# A minibinder for an NYN domain-containing protein

The target is an NYN domain-containing protein from Suessiales.

Target sequence: MAKRCTLLMDSDVHGPPSWPVALEVVRSEGSLVSASIFIAEGTGFTMDTDWGKRLQELGIEPKVVPAKEASIELCAEAMRLVMEEDVNVVCLAVKEDDFATLSQKLRTAGNTAGKQFSILEIGSLGDS

Starting binder: MNISEILDLLYEAYKILQDVPREEREKLEEIIRRALRREEISEEEVEKIGEGSFSEELRERLIRVIKKLIKKVKESQ

Co-folded model of the target and the binder:
């Protein structure tokens, strides 16, 4: 009945004040089935930090990745979700260059797989 | 640019994996993850993908895609 939505965030794009707003946007589209944020190694992040506690409260899964691979890792997870999981909306809070490339490829992959889904860009949450 | 080609290869890999039993998919997804992180994957390990588990046609296609993925990710620097 409700659309099944997934949220993928790049921590370089959205900080803690933006996270609950991003979740509200996703929930206006449907049921949130997963939410992840990609955090670069070497930032000092752990589950005991303020970020870790906040992510746990919000139900957002942190994925710690090498900084050079953050864009690739996020894009690969999005492709996996489209190809292997039952999702209807892929919500992306990512860098502009990543969004342009990823959205094109995800639409092609989803259409070829016969999957009805949509891609939602979550932009800068401080720009209204 | 490099992300676009990597996504094409990932699409091909996941398309092939749809025909693979779930237990074997998890092993193959780990190989894909290691490739994306530029971890060392020996040629012997790649050539053994799916040995005894699925058709030679699927094996050959997947091995070719994985080799290209490893190369392309290394070139993305």
């Amino acid at each position: 009945m409700a659309k099944r939505c997934t949220l993928l965030m790049d921590s370089d794009v959205h900080g803690p004040p933006s996270w609950p707003v991003a979740l509200e946007v996703v929930r206006s589209e449907g049921s949130l089935v997963s939410a992840s944020i990609f955090i670069a190694e070497g930032t000092g992040f752990t589950m005991d930090t303020d970020w870790g506690k906040r992510l746990q409260e919000l139900g957002i899964e942190p994925k710690v990745v090498p900084a050079k691979e953050a864009s690739i890792e996020l894009c690969a997870e999005a492709m996996r979700l489209v190809m292997e999981e039952d999702v209807n909306v892929v919500c992306l809070a990512v860098k502009e260059d990543d969004f342009a490339t990823l959205s094109q490829k995800l639409r092609t992959a989803g259409n070829t797989a016969g999957k009805q889904f949509s891609i939602l860009e979550i932009g800068s949450l401080g720009d209204s | 640019m490099n992300i676009s080609e990597i996504l094409d290869l990932l699409y091909e890999a996941y398309k092939i994996l749809q025909d693979v039993p779930r237990e074997e998919r998890e092993k193959l997804e780990e190989i894909i993850r290691r490739a994306l992180r530029r971890e060392e994957i020996s040629e012997e390990e790649v050539e053994k993908i799916g040995e005894g588990s699925f058709s030679e046609e699927l094996r050959e296609r997947l091995i070719r895609v994985i080799k290209k993925l490893i190369k392309k990710v290394k070139e993305s620097q």

Nothing here was measured: all structures and outcomes are computed predictions.

## Helix 1 and its flanks

Is the binder variant Leu17Phe + Arg37Asn better, worse or tied with the start? It is predicted to be worse. Arg37, on binder helix 2, lies against the target's Glu73 and forms a salt bridge with it, whereas the short, neutral Asn37 hardly reaches it. On helix 1, Phe17 loses the faint contact that leucine makes with target Glu84. The missing bridge is a plausible cause, but this step cannot separate the mutations. The start remains the working design, which changes only when a variant beats it.

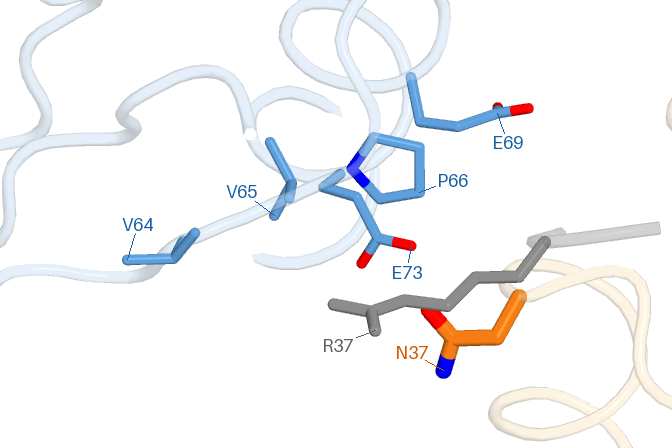
Arg37Asn near target Pro66, Glu69 and Glu73, with the old side chain gray, the new one orange and target residues blue. In every panel, a dashed line is a polar contact in that particular model; the text goes by what most predictions agree on, which may be fewer bonds.

Is Val73Met predicted to make the better binder? Yes, and it joins the working design. Val73, on binder helix 4, has no lasting contact with the target. The longer methionine grazes target Glu69, while binder Ile3 gains contact with target Ile72. These small changes do not clearly explain the gain.

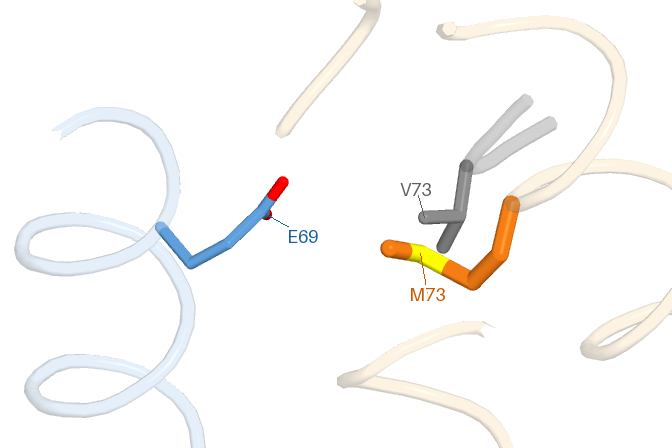
Val73Met beside target Glu69.

Does Ser4Asp + Leu10Ile weaken the interaction? Yes, the predicted interaction is weaker. On helix 1, Asp4 replaces serine's hydrogen bond to target Lys105 with a salt bridge, and Ile10 keeps leucine's contact with target Ala76 while adding Met79. The contacts look favorable and do not account for the loss. One possibility is that both new residues suit a helix less well.

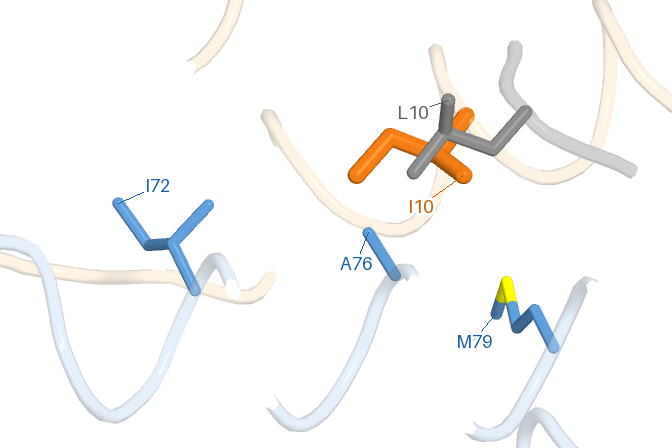
Leu10Ile among target Ile72, Ala76 and Met79.

How does Asp8Glu compare: better, worse or a tie? Worse, by prediction. Either acid forms a salt bridge from helix 1 to target Lys105, and the longer glutamate also rests against that lysine. Elsewhere, binder Arg37 loses its packing against target Glu73. The extra length may shift the binder's fit even though the charge is preserved.

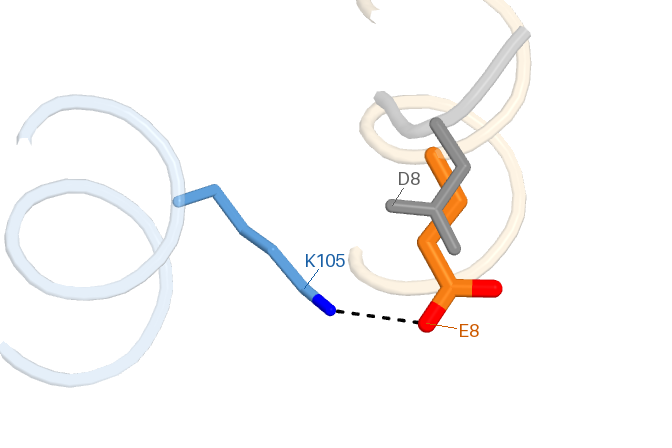
Asp8Glu beside target Lys105.

Is Tyr14Gln + Glu29Ser expected to bind better? No, it is predicted to be far worse. In the working design, Tyr14 on helix 1 lies across target Met79, Arg80, Met83 and Glu84, and Glu29 on helix 2 touches the like-charged Glu84. The variant cannot be placed reliably on the target, so its contacts are unknown. Losing the broad aromatic ring is a likely cause, though Ser29 may contribute.

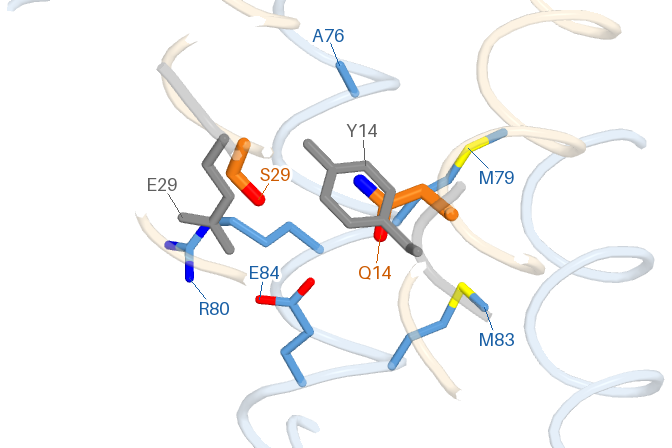
Tyr14Gln + Glu29Ser with target Met79, Arg80, Met83 and Glu84.

Does Ile3Leu loosen the binder's hold? No, the modelled interaction is essentially unaffected. At the start of helix 1, Ile3 touches target Ile72, and leucine reaches Cys75, Asp98 and Thr101 as well. Wider contact brings no clear benefit here, so the working design keeps Ile3.

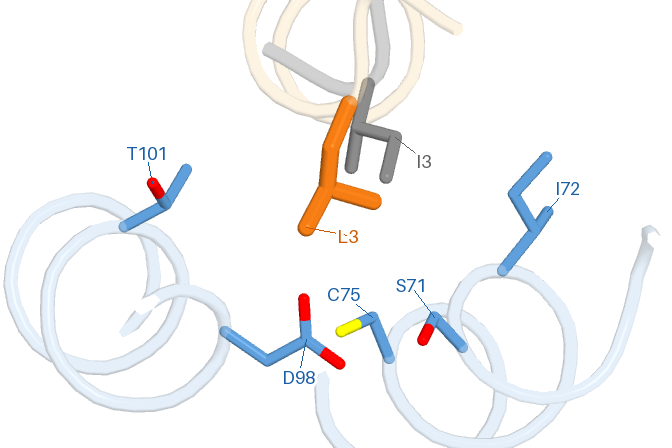
Ile3Leu among target Ile72, Cys75, Asp98 and Thr101.

Is Asp8Ala + Arg22Ser better, worse or a tie? It is predicted to be far worse. Alanine cannot make the salt bridge from Asp8 to target Lys105, while Arg22 on helix 2 has no persistent target contact to lose. No dependable binding arrangement emerges for the variant. The bridge is the more obvious suspect, but an effect of Ser22 on the binder's own fold cannot be excluded.

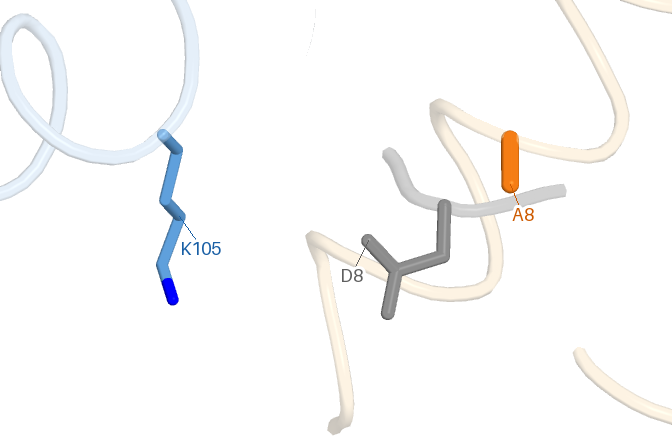
Asp8Ala beside target Lys105.

## Around the target's Met83 and Glu84

Is Glu29Leu the better binder? No, it is predicted to be worse. Glu29 on helix 2 sits against target Glu84, so removing its charge might seem helpful. However, Leu29 only brushes Glu84, and binder Tyr11 loses contact with target Met79. The lost packing may outweigh any relief from repulsion.

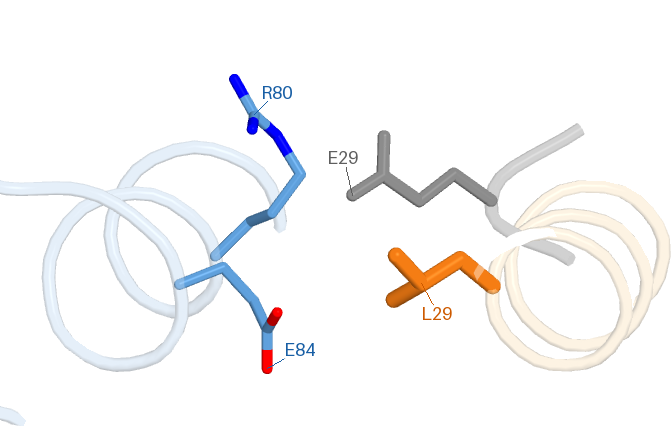
Glu29Leu near target Arg80 and Glu84.

Does Arg25Lys + Arg37Phe weaken the interaction? Yes, it is computed to do so. Both mutations lie on helix 2. Lys25 forms a salt bridge with target Glu84, which Arg25 scarcely reaches. Phe37 lies against target Val65, Pro66 and Glu73, but gives up arginine's salt bridge to Glu73. As with Asn37, a poorer result accompanies the loss of that bridge, although neither replacement is tested alone.

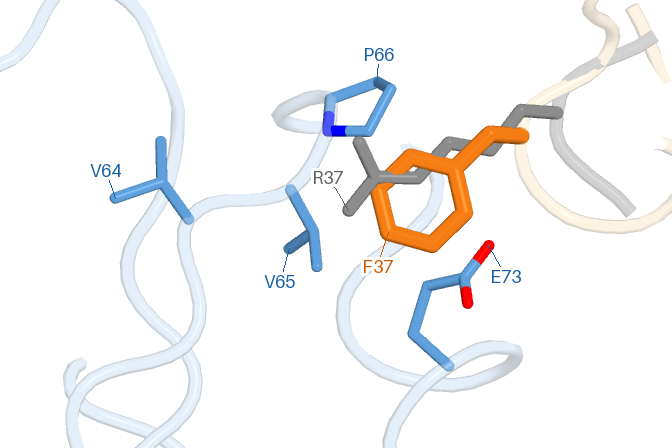
Arg37Phe near target Val65, Pro66 and Glu73.

Does Gln18Met come out better, worse or tied? The prediction is a tie. Gln18 on helix 1 makes a hydrogen bond to the backbone of target Met83, whereas methionine rests on target Ala113. A polar contact seems to be traded for a nonpolar one of similar worth, and Gln18 stays.

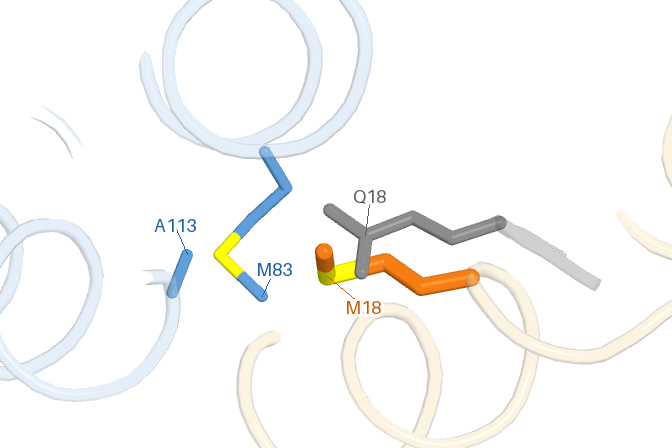
Gln18Met with target Met83 and Ala113.

Is Tyr11Met + Leu17Lys predicted to bind better? Yes, and both helix 1 mutations enter the working design. Met11 keeps tyrosine's contacts with target Met79, Met83 and Ala109, exchanging Thr112 for Lys105 and Thr108. Its flexible chain may fit this largely nonpolar patch well. Where Leu17 only grazes target Glu84, Lys17 lies against it and forms a salt bridge. Binder Arg33 also gains a bridge to target Glu73, and binder Glu29 is no longer close to Glu84. This step alone cannot divide the credit.

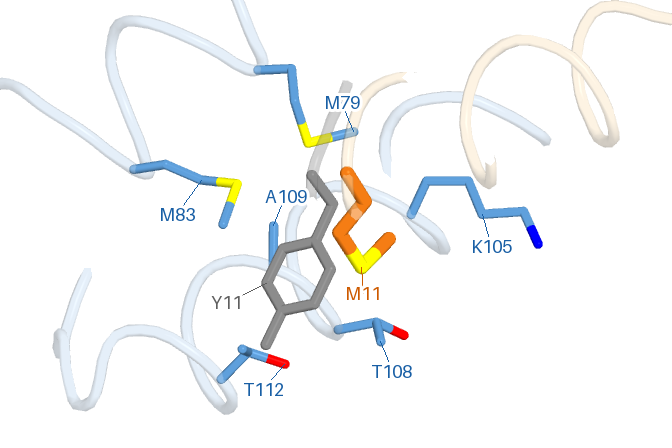
Tyr11Met among target Met79, Met83, Lys105, Thr108, Ala109 and Thr112.

## The shared face of helices 1 and 2

Does Ser4Val + Asp8Glu + Met11Ile + Arg33Lys weaken the interaction? Yes, predicted binding weakens. Val4 touches target Lys105 without serine's hydrogen bond, and Glu8 loses the salt bridge to it. Ile11 retains target Met79, Met83 and Ala109 but no longer reaches Lys105 or Thr108. On helix 2, Lys33 gives up arginine's bridges to target Glu73 and Glu77. The looser hold around Lys105 may matter, but no single mutation can be blamed.

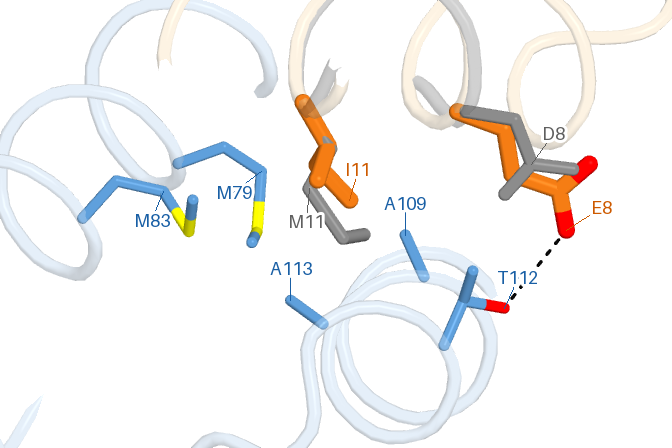
Met11Ile + Asp8Glu near target Met79, Met83 and Ala109, with the old binder laid onto the new pose.

Is Glu29Asp + Arg33Phe better, worse or a tie? Worse, in the prediction. The shorter Asp29 loses a faint contact with target Arg80. Arg33 bridges to target Glu73 and Glu77 and rests on Ala76, whereas Phe33 only skims Glu73 and Ala76. Binder Tyr14 also loses contact with target Glu84. In this setting, the ring seems to offer too little packing to repay the lost charge pairs.

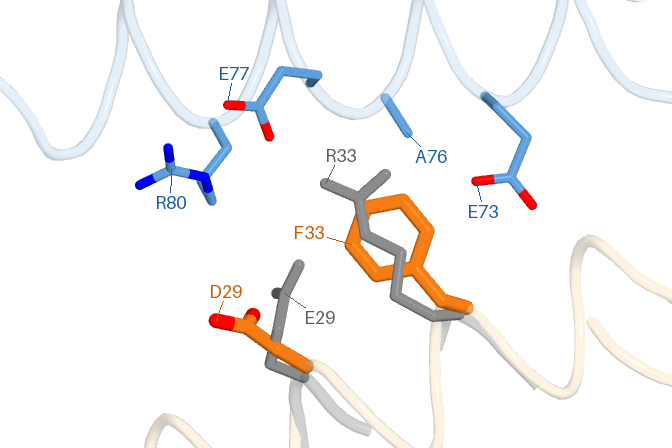
Arg33Phe + Glu29Asp with target Glu73, Ala76, Glu77 and Arg80.

Is Ile3Ala + Ser4Ala + Leu10Gln + Arg38Tyr expected to be the better binder? No, it is predicted to be far worse. In the working design, Ile3 touches target Ile72 and Thr101, Ser4 hydrogen-bonds to Lys105, Leu10 covers Ala76, and the loop residue Arg38 pairs with target Glu69. The variant's position on the target is too uncertain to read contacts from. Trimming helix 1 side chains and putting a polar amide over Ala76 could both be costly.

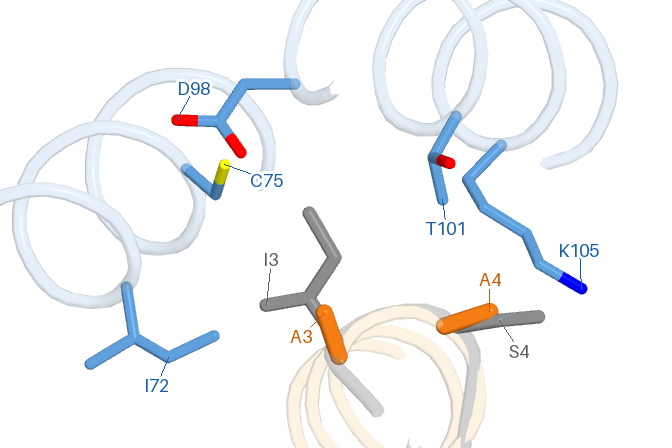
Ile3Ala + Ser4Ala near target Ile72, Thr101 and Lys105, with the variant laid onto the earlier design's pose.

Does Ile3Leu + Tyr14Phe + Arg33Phe + Leu36Ala weaken the interaction? No, the predicted interaction tightens, and all four mutations are carried forward. Leu3 keeps target Thr101 and exchanges Ile72 for Asp98. Phe14, lacking tyrosine's hydroxyl, leaves target Glu84 and gains Ala76 while still covering Met79, Arg80 and Met83. Phe33 gives up arginine's salt bridges but escapes the like charge of target Arg80, and now lies against Glu73, Ala76, Glu77 and Arg80. Position 36 on helix 2 makes only glancing contact before and after.

Earlier, Ile3Leu alone ties and Arg33Phe belongs to a losing pair, so context seems to matter. Perhaps Ala36 or Phe14 lets the Phe33 ring settle, but no variant isolates this.

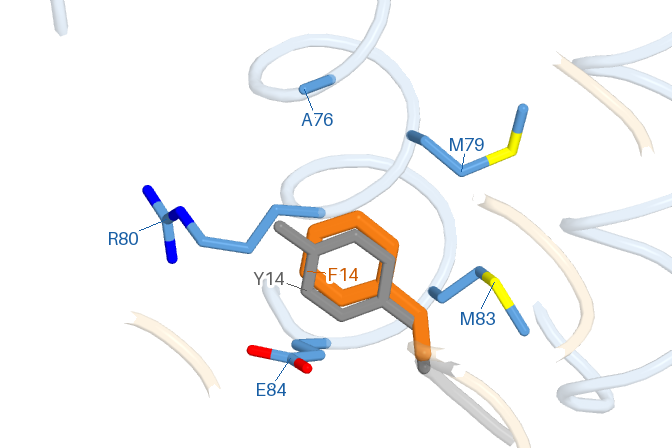
Tyr14Phe among target Ala76, Met79, Arg80, Met83 and Glu84.

## The rim of the interface

Is Lys17Leu better, worse or a tie? It is predicted to be far worse. Restoring the original leucine removes the salt bridge to target Glu84 and leaves only a light touch. Binder Met11 also loses target Lys105, and binder Phe14 loses target Ala76. This lone mutation isolates the value of Lys17 in the working design, and suggests that its bridge helps seat helix 1.

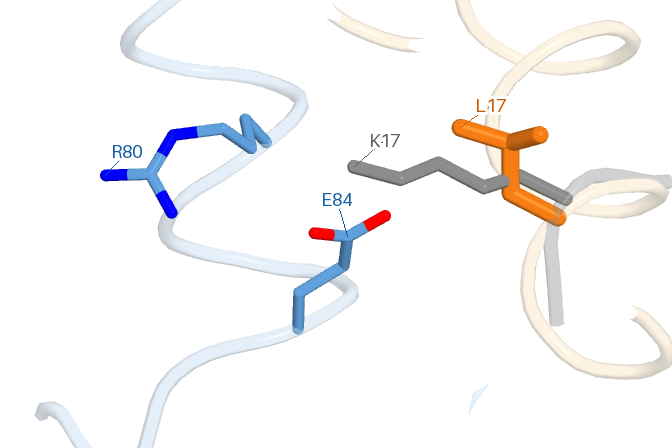
Lys17Leu near target Arg80 and Glu84.

Is Arg22Lys the better binder? No, it is predicted to be comparable. Neither side chain at this helix 2 position makes lasting contact with the target, and the positive charge is conserved. The working design keeps Arg22.

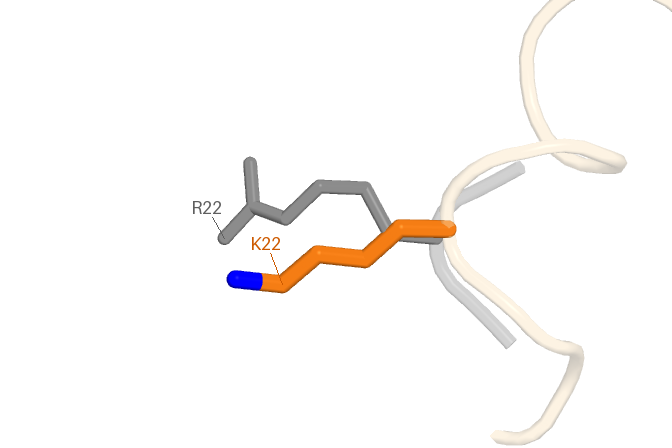
Arg22Lys, with no target residue near enough to be drawn.

Does Arg38Gly + Glu47Asn weaken the interaction? No, predicted binding is essentially unchanged. Gly38 loses arginine's packing and salt bridge with target Glu69, while position 47 on helix 3 has no settled contact either way. Binder Gln77 gains contact with target Lys68. The loop's bridge appears dispensable or compensated for, and neither mutation is kept.

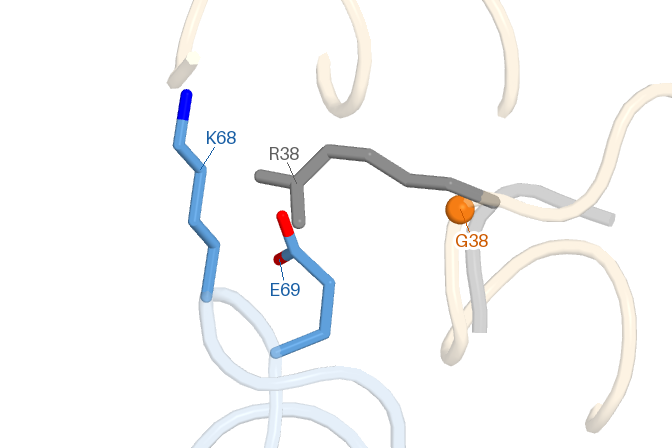
Arg38Gly near target Lys68 and Glu69.

## The whole interface

The best design carries Ile3Leu + Tyr11Met + Tyr14Phe + Leu17Lys + Arg33Phe + Leu36Ala + Val73Met. It is predicted to bind far better than the start, with a confidently modelled interface.

Final binder: MNLSEILDLLMEAFKIKQDVPREEREKLEEIIFRAARREEISEEEVEKIGEGSFSEELRERLIRVIKKLIKKMKESQ

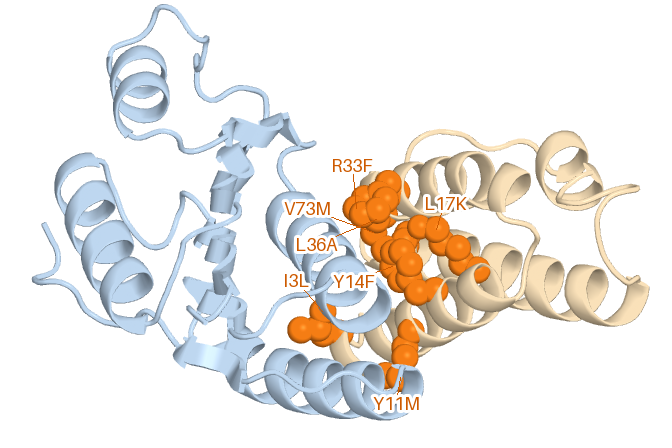
The final complex, with the target pale blue, the binder pale orange and side chains that differ from the start as orange spheres.

The predictions favor a nonpolar stripe along binder helix 1: Leu3, Ile6, Leu7, Leu10, a flexible Met11 and an aromatic Phe14. It covers the target from Ile72 to Met83 and from Asp98 to Ala109. Met73 helps from helix 4, while Phe33 on helix 2 is favored only in a combination where its ring packs closely.

Around this stripe, the predictions favor well-placed polar partners. The clearest is Lys17 opposite target Glu84. Ser4 and the short acid Asp8 suit target Lys105, and Arg37 appears to suit target Glu73, though much of that evidence comes from combined mutations. Positions 18 and 38 seem more tolerant.

The changes to avoid, by these predictions, are returning to leucine at 17, lengthening Asp8, placing leucine at 29, and probably removing the ring at 14 or the charges at 8 and 37. An added contact or a removed repulsion does not by itself ensure better predicted binding.